# Antibody Fv variants against a DUF2147 domain protein

The target is a DUF2147 domain-containing protein from Hyphomicrobiales. Its site is an arginine-rich surface of strands and adjoining loops.

Target sequence: MATPRLAIASISLAFLAVASPARADSIDGKWCSEDGRRIVIDGAMGLWGQAGLRLTGEYLRYTYLFAMPAGEPEAGQRVEMRFRRADQRIAVKIGDGEPKLWQKCPPEVS

Starting Fv: VH: EVQLQQSGPVLVKPGASVKISCKASGYIFLLYATHWVRQSNGKSLEWIGRIEPLDGETSYKHNFKDKASLTVDKSSSTAYMELHSLTSEDSAVYYCAREGFDYWGQGTTLTVSS VL: QAVVTQESALTTSPGETVTLTCRSSTGAGLKGYYVNWVQEKPDHLFTGLIAGTFTRVPGVPARFSGSLIGDKAALTITGAQTEDEAIYFCALDDGPHAVFGGGTKLTVL

Structure prediction before any mutation:
């Protein structure tokens, strides 16, 4: 494991320096689940649901981590999202639940 | 701590099939693709394919499409590679690696000998 | 399918900065690819150094960095140490598929 090489203390500069460039594939975007949930991710900022409830997540280029907002059955539980480059979908794990795939939100239909 | 633990070395005769396992721990297995790579004669790395554990989606290098079959067992966080119709040219060390190639298994030596 | 080219061997000394490169044969160069850097030490010990072209894997010393220089991806070791003597591979990853370079043997004397 590469961890022992580090002496554990070298988190600071590497961690900050590797904020993923927005110029490549990333988890940024509008994501929709089959059951009608949605999130907009723009770096660390997230907008949850239809109302766009603002949240701040732990953002890396392919991952986004946050606590489920109040008003949801899973409120307070850890949500972990990861972007899949191969098919441009995200895998979403809420709490201890089985992960599910979300896709780009469809365009609005009038 | 992320770990990928592979099954032990295998010695088989030409024409056989084998199944190599790769048990993941220390991360959410279903969120990361698992890749398979081989190293022959001590130097070059050859990418074989990948599998997405969540839905079983796979991609293979063209020349491995009929040689390798990738599967997972979600409940045990284990990826598998089955290799078919083995010849001596398939003798190599086979590795699993997590998406991004950041963490690797310890390798499984396959020897195909008459 | 891309052919990935790396220097076959490089020699450096402790304390020196050394840069390893990784180039694709495609006309579009590295467009559409992320470049991952992997270290092989004796007895088939593989560890990731850089994922997604730029991102240092947690636990990897800060002397390792990933970048783009022209049409090449680069792994730079700033202040090489004797334990950095190893073989270094790059892997190009376009999402569905990956391909490895031939590896660079780095000697630190």
């Amino acid at each position: 494991m590469a961890t022992p090489r580090l002496a554990i203390a070298s988190i600071s500069l590497a961690f900050l320096a590797v904020a993923s460039p927005a110029r490549a594939d990333s988890i940024d975007g509008k994501w929709c689940s089959e059951d009608g949930r949605r999130i907009v991710i723009d770096g660390a900022m997230g907008l949850w649901g239809q109302a766009g409830l603002r949240l701040t997540g732990e953002y890396l280029r392919y991952t986004y981590l946050f606590a489920m907002p109040a008003g949801e059955p899973e409120a307070g539980q850890r949500v972990e999202m990861r972007f899949r480059r191969a098919d441009q979908r995200i895998a979403v794990k809420i709490g201890d639940g089985e992960p599910k795939l979300w896709q780009k939100c469809p365009p609005e239909v009038s | 701590e992320v770990q990928l633990q592979q099954s032990g070395p295998v010695l088989v005769k030409p024409g056989a099939s084998v199944k190599i396992s790769c048990k993941a721990s220390g991360y959410i297995f279903l969120l990361y693709a698992t890749h398979w790579v081989r190293q022959s004669n001590g130097k070059s790395l050859e990418w074989i394919g990948r599998i997405e554990p969540l839905d079983g989606e796979t991609s293979y290098k063209h020349n491995f499409k009929d040689k390798a079959s990738l599967t997972v067992d979600k409940s045990s966080s284990t990826a598998y590679m089955e290799l078919h119709s083995l010849t001596s040219e398939d003798s190599a060390v086979y590795y699993c690696a997590r998406e991004g190639f950041d963490y690797w298994g310890q390798g499984t030596t396959l020897t195909v000998s008459s | 399918q891309a052919v990935v080219t790396q220097e076959s061997a490089l020699t450096t000394s402790p304390g020196e900065t050394v840069t390893l490169t990784c180039r694709s044969s495609t006309g579009a160069g590295l467009k559409g690819y992320y470049v991952n850097w992997v270290q092989e030490k004796p007895d088939h010990l593989f560890t990731g150094l850089i994922a997604g072209t730029f991102t240092r894997v947690p636990g990897v010393p800060a002397r390792f960095s990933g970048s783009l220089i022209g049409d090449k991806a680069a792994l730079t070791i700033t202040g090489a140490q004797t334990e950095d003597e190893a073989i270094y591979f790059c892997a190009l990853d376009d999402g569905p598929h990956a391909v490895f370079g031939g590896g660079t043997k780095l000697t630190v004397l």

Binder residues are labelled HC (heavy chain) or LC (light chain), and unlabelled residues belong to the target. Numbering runs sequentially along each chain. The structures are models, so every effect on binding is a prediction rather than a measurement. The starting Fv is the first working design.

## 1. HC L54P and LC D93G

HC L54, in CDR-H2, packs against A91, P99 and L101, while LC D93, in CDR-L3, makes a salt bridge and a backbone hydrogen bond with R85. The variant ranks far worse and yields no reliable pose. Proline may distort its loop, and glycine removes a charge suited to arginine; either could be responsible.

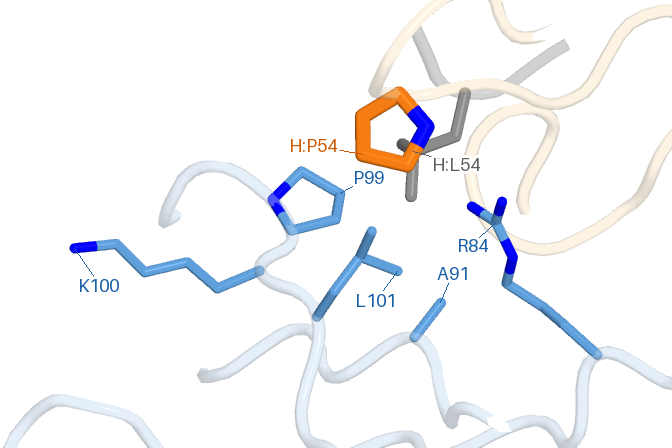
HC L54P near A91, P99 and L101, with the old side chain gray, the new one orange and target residues blue. In every panel, a dashed line is a polar contact in that particular model; the discussion ignores those that don't recur across predictions.

## 2. HC L54D and LC G52L

HC L54 again gives up its nonpolar side chain, and leucine replaces LC G52, whose backbone hydrogen-bonds to R61 from CDR-L2. Computed binding drops sharply, with no dependable placement of the Fv. Aspartate plausibly suits the A91/P99/L101 patch poorly, and leucine may crowd a close backbone approach.

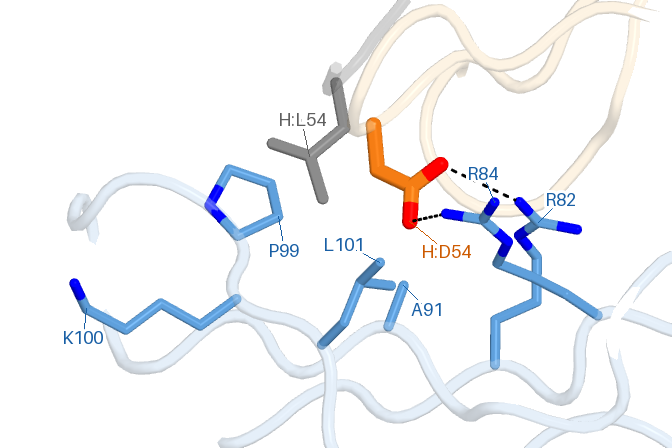
HC L54D beside A91, P99 and L101.

## 3. HC L31M and HC L54Y

HC L31, in CDR-H1, lies against E80, R82, A91 and P99, with a backbone hydrogen bond to R82; HC L54 shares the A91/P99 surface. This pair scores far below the working design, and its pose is uncertain. Both replacements are largely hydrophobic, so shape may matter here, although their effects cannot be separated.

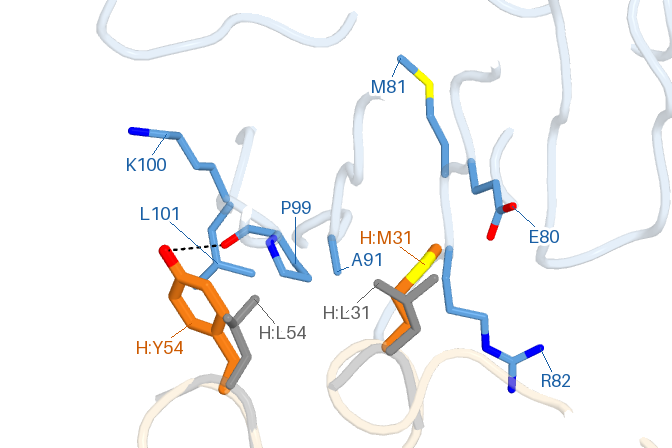
HC L31M and HC L54Y with E80, R82, A91, P99 and L101.

## 4. LC D94F and LC P96A

In CDR-L3, LC D94 grazes R85 and LC P96 rests on A86. The variant ranks about level and is not kept. The pose shifts, both new residues make only marginal contact, and LC Y34 loses its hydrogen bond to the D25 backbone. These contacts appear peripheral.

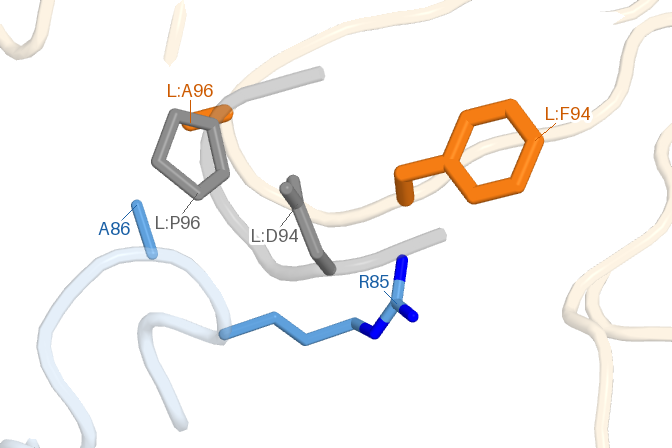
LC P96A and LC D94F next to R85 and A86.

## 5. LC G32L and LC G95L

LC G32, in CDR-L1, hydrogen-bonds to R85 through its backbone, and LC G95 lightly touches R85 and A86. The variant is predicted to bind more weakly. LC L95 packs on both residues, but LC L32 only brushes D25. As the pose moves, HC Y32 gains contacts with T63 and E80, while LC positions 32 and 93 lose their backbone bonds to R85. The added bulk may displace the Fv.

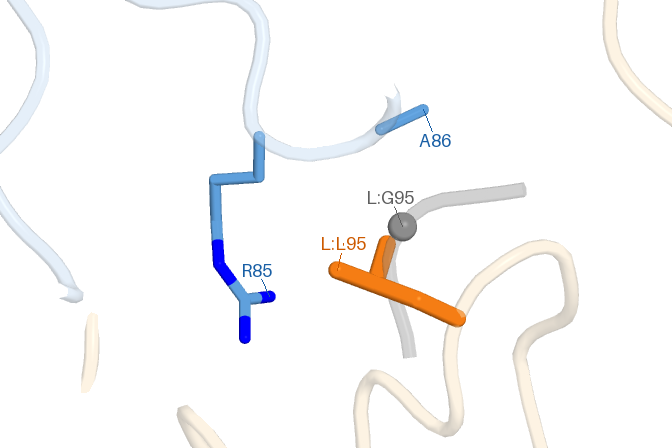
LC G95L alongside R85 and A86.

## 6. HC L31F and HC E52Y

HC L31 contacts E80, R82, A91 and P99, and HC E52, in CDR-H2, packs and forms a salt bridge with R84. The variant ranks better and becomes the working design.

HC F31 extends its packing to M81, V92 and K93, and HC Y52 lies against R84 and A86. Broader packing, including a ring against arginine, may outweigh the lost salt bridges (HC E52 to R84, HC E99 to R82) and the lost hydrogen bonds from HC L31 and LC Y34. Neither replacement is tested alone.

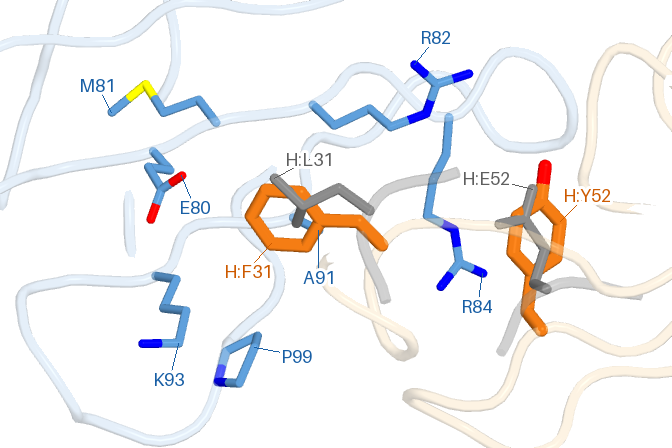
HC L31F and HC E52Y among E80, R82, R84, A91, K93 and P99.

## 7. HC Y52L and LC P96F

HC Y52 covers R84 and A86, and LC P96 now only skims A86. Together, the replacements are predicted to weaken binding greatly. In a shifted pose, HC L52 meets R82 and LC F96 meets R85. CDR-H1 loses packing on R82, V92 and P99, and HC R50 comes close to the like-charged R82. Losing one ring or adding the other may upset the fit.

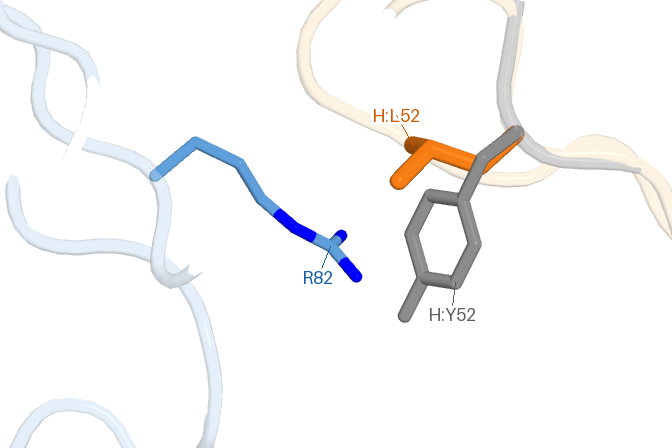
HC Y52L near R82, with the old binder laid onto the new pose.

## 8. HC Y32R and LC F54I

HC Y32 packs on R82 from CDR-H1, whereas LC F54, in CDR-L2, makes slight contact with R61. The variant ranks far worse, and no convincing complex emerges. Repulsion between the new arginine and R82 is a likely contributor, though LC F54I may share the blame.

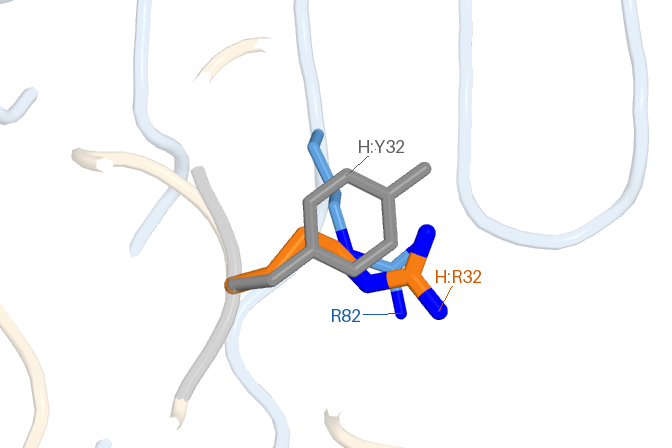
HC Y32R near R82, with the variant laid onto the earlier design's pose.

## 9. HC I28Y and HC E99W

HC I28, in CDR-H1, sits against E80 and K93, and HC E99, in CDR-H3, lies just within reach of R82. Computed binding falls steeply, leaving the pose unresolved. The large rings may not fit, and tryptophan also removes a negative charge near R82.

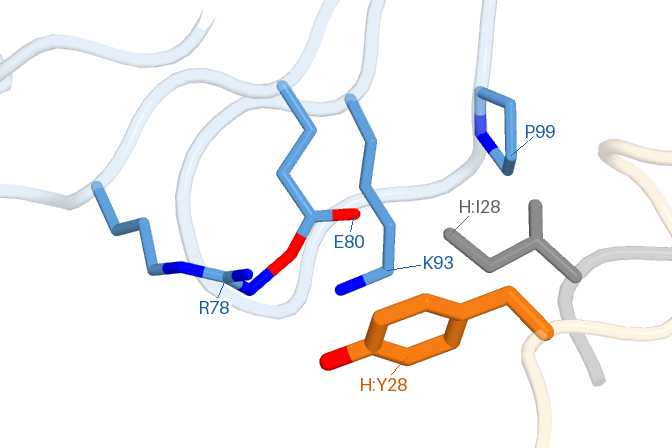
HC I28Y with R78, E80, K93 and P99.

## 10. HC D55G and LC G95F

HC D55, in CDR-H2, bridges to R84 and R89 and packs on L101, though it is near the like-charged D87. LC G95 grazes R85 and A86. The variant scores far below the working design.

HC G55 makes no lasting contact, and LC F95 packs on A86. HC L54 gains contacts, but LC G32 and LC G52 lose their backbone bonds to R85 and R61. The missing salt bridges are a probable cost, perhaps compounded by bulk at LC 95.

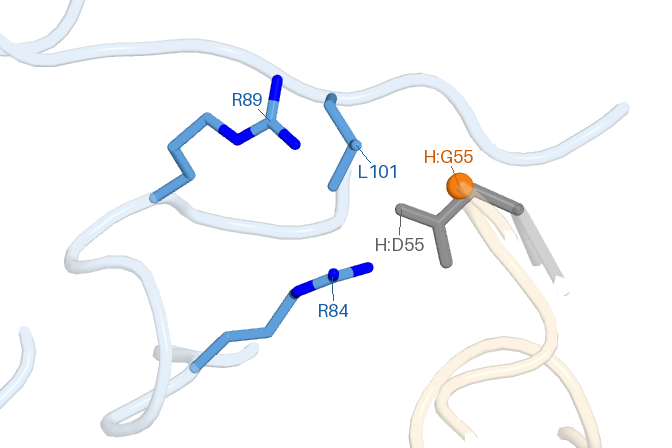
HC D55G facing R84, R89 and L101.

## 11. HC E57L and LC Y34W

HC E57, in CDR-H2, now scarcely reaches R84. LC Y34, in CDR-L1, packs on D25, Y62 and R85 and hydrogen-bonds to the first two. The variant is predicted to bind more tightly, and both replacements are carried forward.

HC L57 packs on D87, LC W34 rests on Y62 and R85 without those hydrogen bonds, and HC E99 regains its salt bridge to R82. Removing an acid near D87 and offering R85 a broader ring could each help.

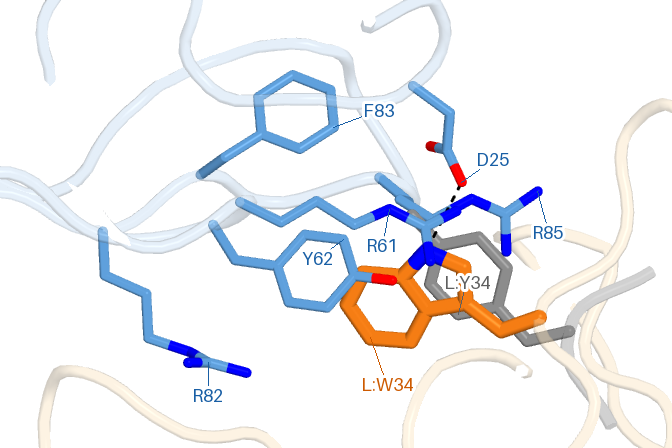
LC Y34W with D25, R61, Y62 and R85.

## 12. HC I28V and HC L30I

In CDR-H1, HC I28 packs on K93 and HC L30 on P99. Computed binding goes down. HC I30 retains P99, but the shorter HC V28 hardly reaches K93, and LC F54 loses packing on P21. Reduced reach at HC 28 may explain the decline, though it is not isolated.

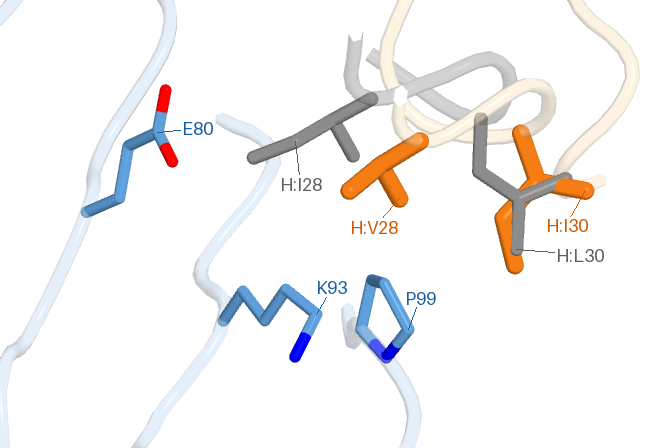
HC L30I and HC I28V beside E80, K93 and P99.

## 13. HC F31L and HC E99D

HC F31 spans E80 to R82, A91 to K93, and P99, while HC E99 forms a salt bridge with R82. The variant scores above the working design and replaces it.

The restored HC L31 keeps that packing except on M81 and R82. HC D99 holds the salt bridge and adds a backbone hydrogen bond to R82. HC Y52 gains hydrogen bonds to the R85 and A86 backbone, and HC I28 regains E80. The smaller pair may let the loops settle closer; phenylalanine at HC 31 is evidently dispensable here.

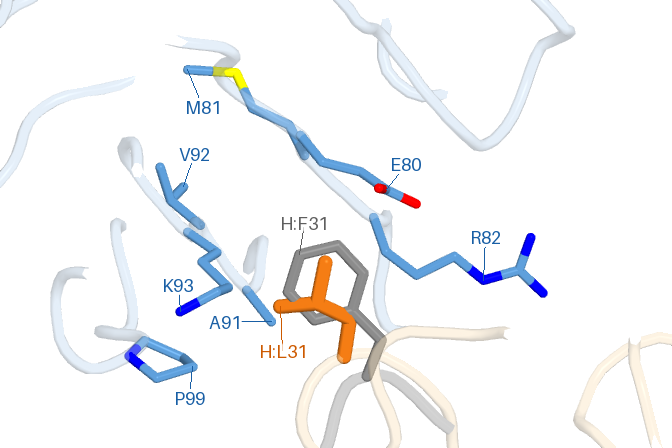
HC F31L with E80, R82, A91, V92, K93 and P99.

## 14. LC Y33F and LC P58S

LC Y33, in CDR-L1, brushes R85, and LC P58, in CDR-L2, brushes L60. Computed binding is essentially unchanged, so the working design stays. LC F33 lightly touches D25, R61 and R85, LC S58 has no stable contact, and LC W34 adds packing on R82. Both replaced positions seem marginal.

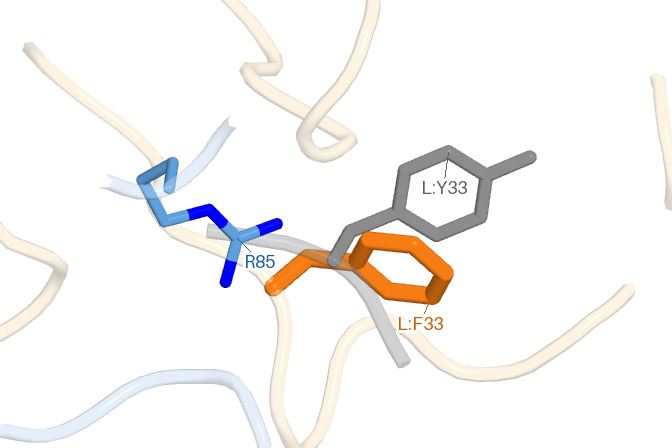
LC Y33F next to R85.

## 15. LC K31G and LC F54S

LC K31, in CDR-L1, has no persistent partner, and LC F54 packs on R61. The variant ranks about the same and is set aside. LC G31 grazes A24, LC S54 leaves R61, and HC Y32 picks up T63. The ring's contact with R61 appears expendable.

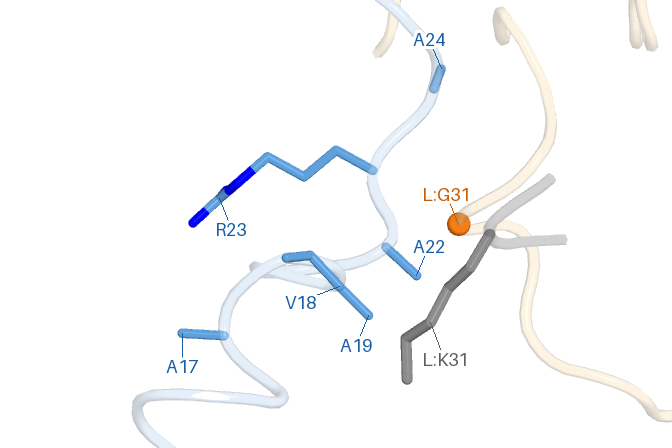
LC K31G near A22, R23 and A24.

## 16. HC R50Y and LC T53D

HC R50, in CDR-H2, just touches A86, as LC T53, in CDR-L2, does R61. The pair scores level with the working design and is not adopted. HC Y50 packs on A86, LC D53 forms salt bridges with R23 and R61, and HC Y32 hydrogen-bonds to E80. The contacts do not explain the lack of gain.

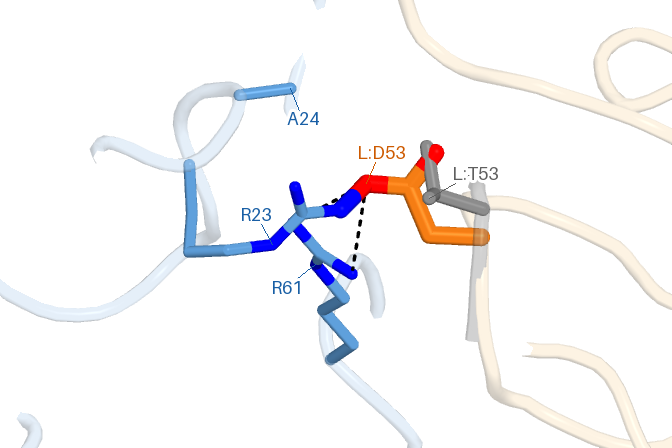
LC T53D with R23, A24 and R61.

## 17. LC K31I and LC D94N

LC K31 lacks a steady contact, while LC D94 now makes a backbone hydrogen bond to R23. Predicted binding hardly moves, and neither replacement is kept. LC I31 also finds no partner, and LC N94 only skims R85, suggesting that the R23 bond contributes little.

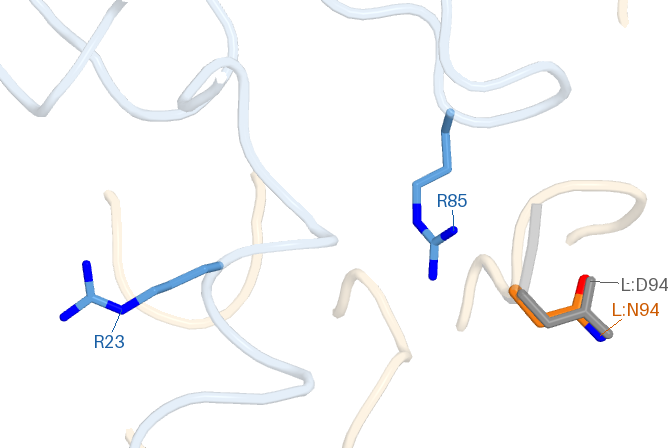
LC D94N near R23 and R85.

## 18. LC G32Q and LC G95N

The LC G32 backbone bonds to R85, and LC G95 lightly meets R23, R85 and A86. The variant ranks about even, leaving the working design in place. LC Q32 and LC W34 loosen their hold on R85, but LC N95 packs on it and hydrogen-bonds to its backbone, and LC D93 gains a salt bridge to it. These exchanges may cancel, with polar residues fitting where the leucines of variant 5 seemingly do not.

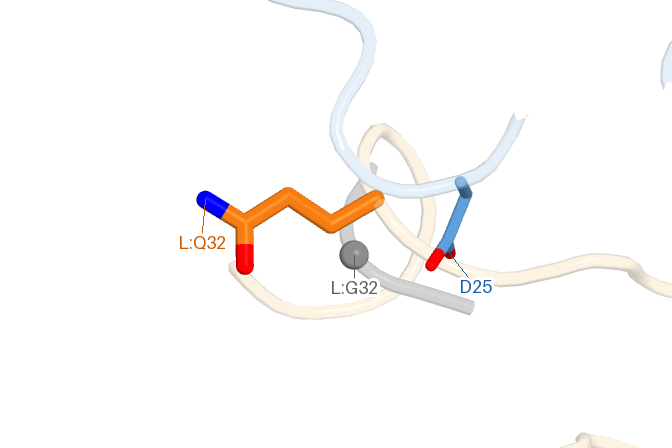
LC G32Q near D25, with the old binder laid onto the new pose.

## The best design and what the target favors

Variant 13 is the best overall. It carries HC E52Y, HC E57L, HC E99D and LC Y34W, ranks far better than the start and has a confidently modeled interface.

Final sequences: VH: EVQLQQSGPVLVKPGASVKISCKASGYIFLLYATHWVRQSNGKSLEWIGRIYPLDGLTSYKHNFKDKASLTVDKSSSTAYMELHSLTSEDSAVYYCARDGFDYWGQGTTLTVSS VL: QAVVTQESALTTSPGETVTLTCRSSTGAGLKGYWVNWVQEKPDHLFTGLIAGTFTRVPGVPARFSGSLIGDKAALTITGAQTEDEAIYFCALDDGPHAVFGGGTKLTVL

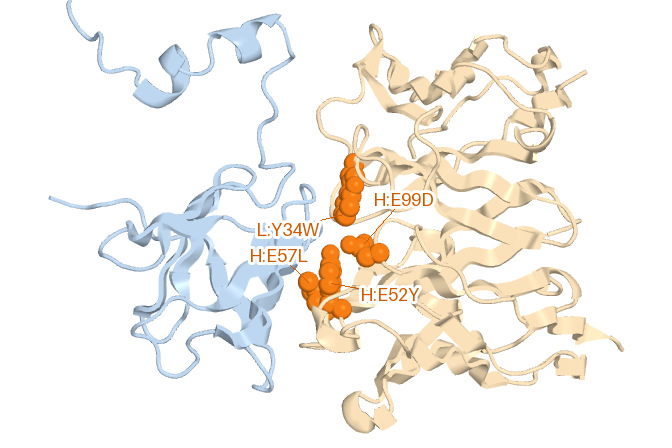
The whole final complex, with the target pale blue, the binder pale orange and side chains that differ from the start as orange spheres.

Because replacements come in pairs, preferences at single positions are inferences. The predictions favor nonpolar packing across E80, A91 to K93 and P99 to L101, supplied by HC I28, HC L30, HC L54 and leucine or phenylalanine at HC 31. They favor acids and aromatic rings for the central arginines: HC D99 and HC Y32 at R82, HC D55 at R84 and R89, HC Y52 at R84 and A86, and LC W34 at R85 and Y62. Beside D87, the preferred design has leucine at HC 57 instead of an acid.

The predictions disfavor variants that put positive charge against R82, remove HC D55 or the HC Y52 ring, or exchange HC L54 for proline, aspartate or tyrosine. Variants that resize HC I28 or place bulky hydrophobic residues at LC G32, LC G52 or LC G95 also rank worse. Peripheral light-chain positions tolerate change, but new contacts there bring no computed gain.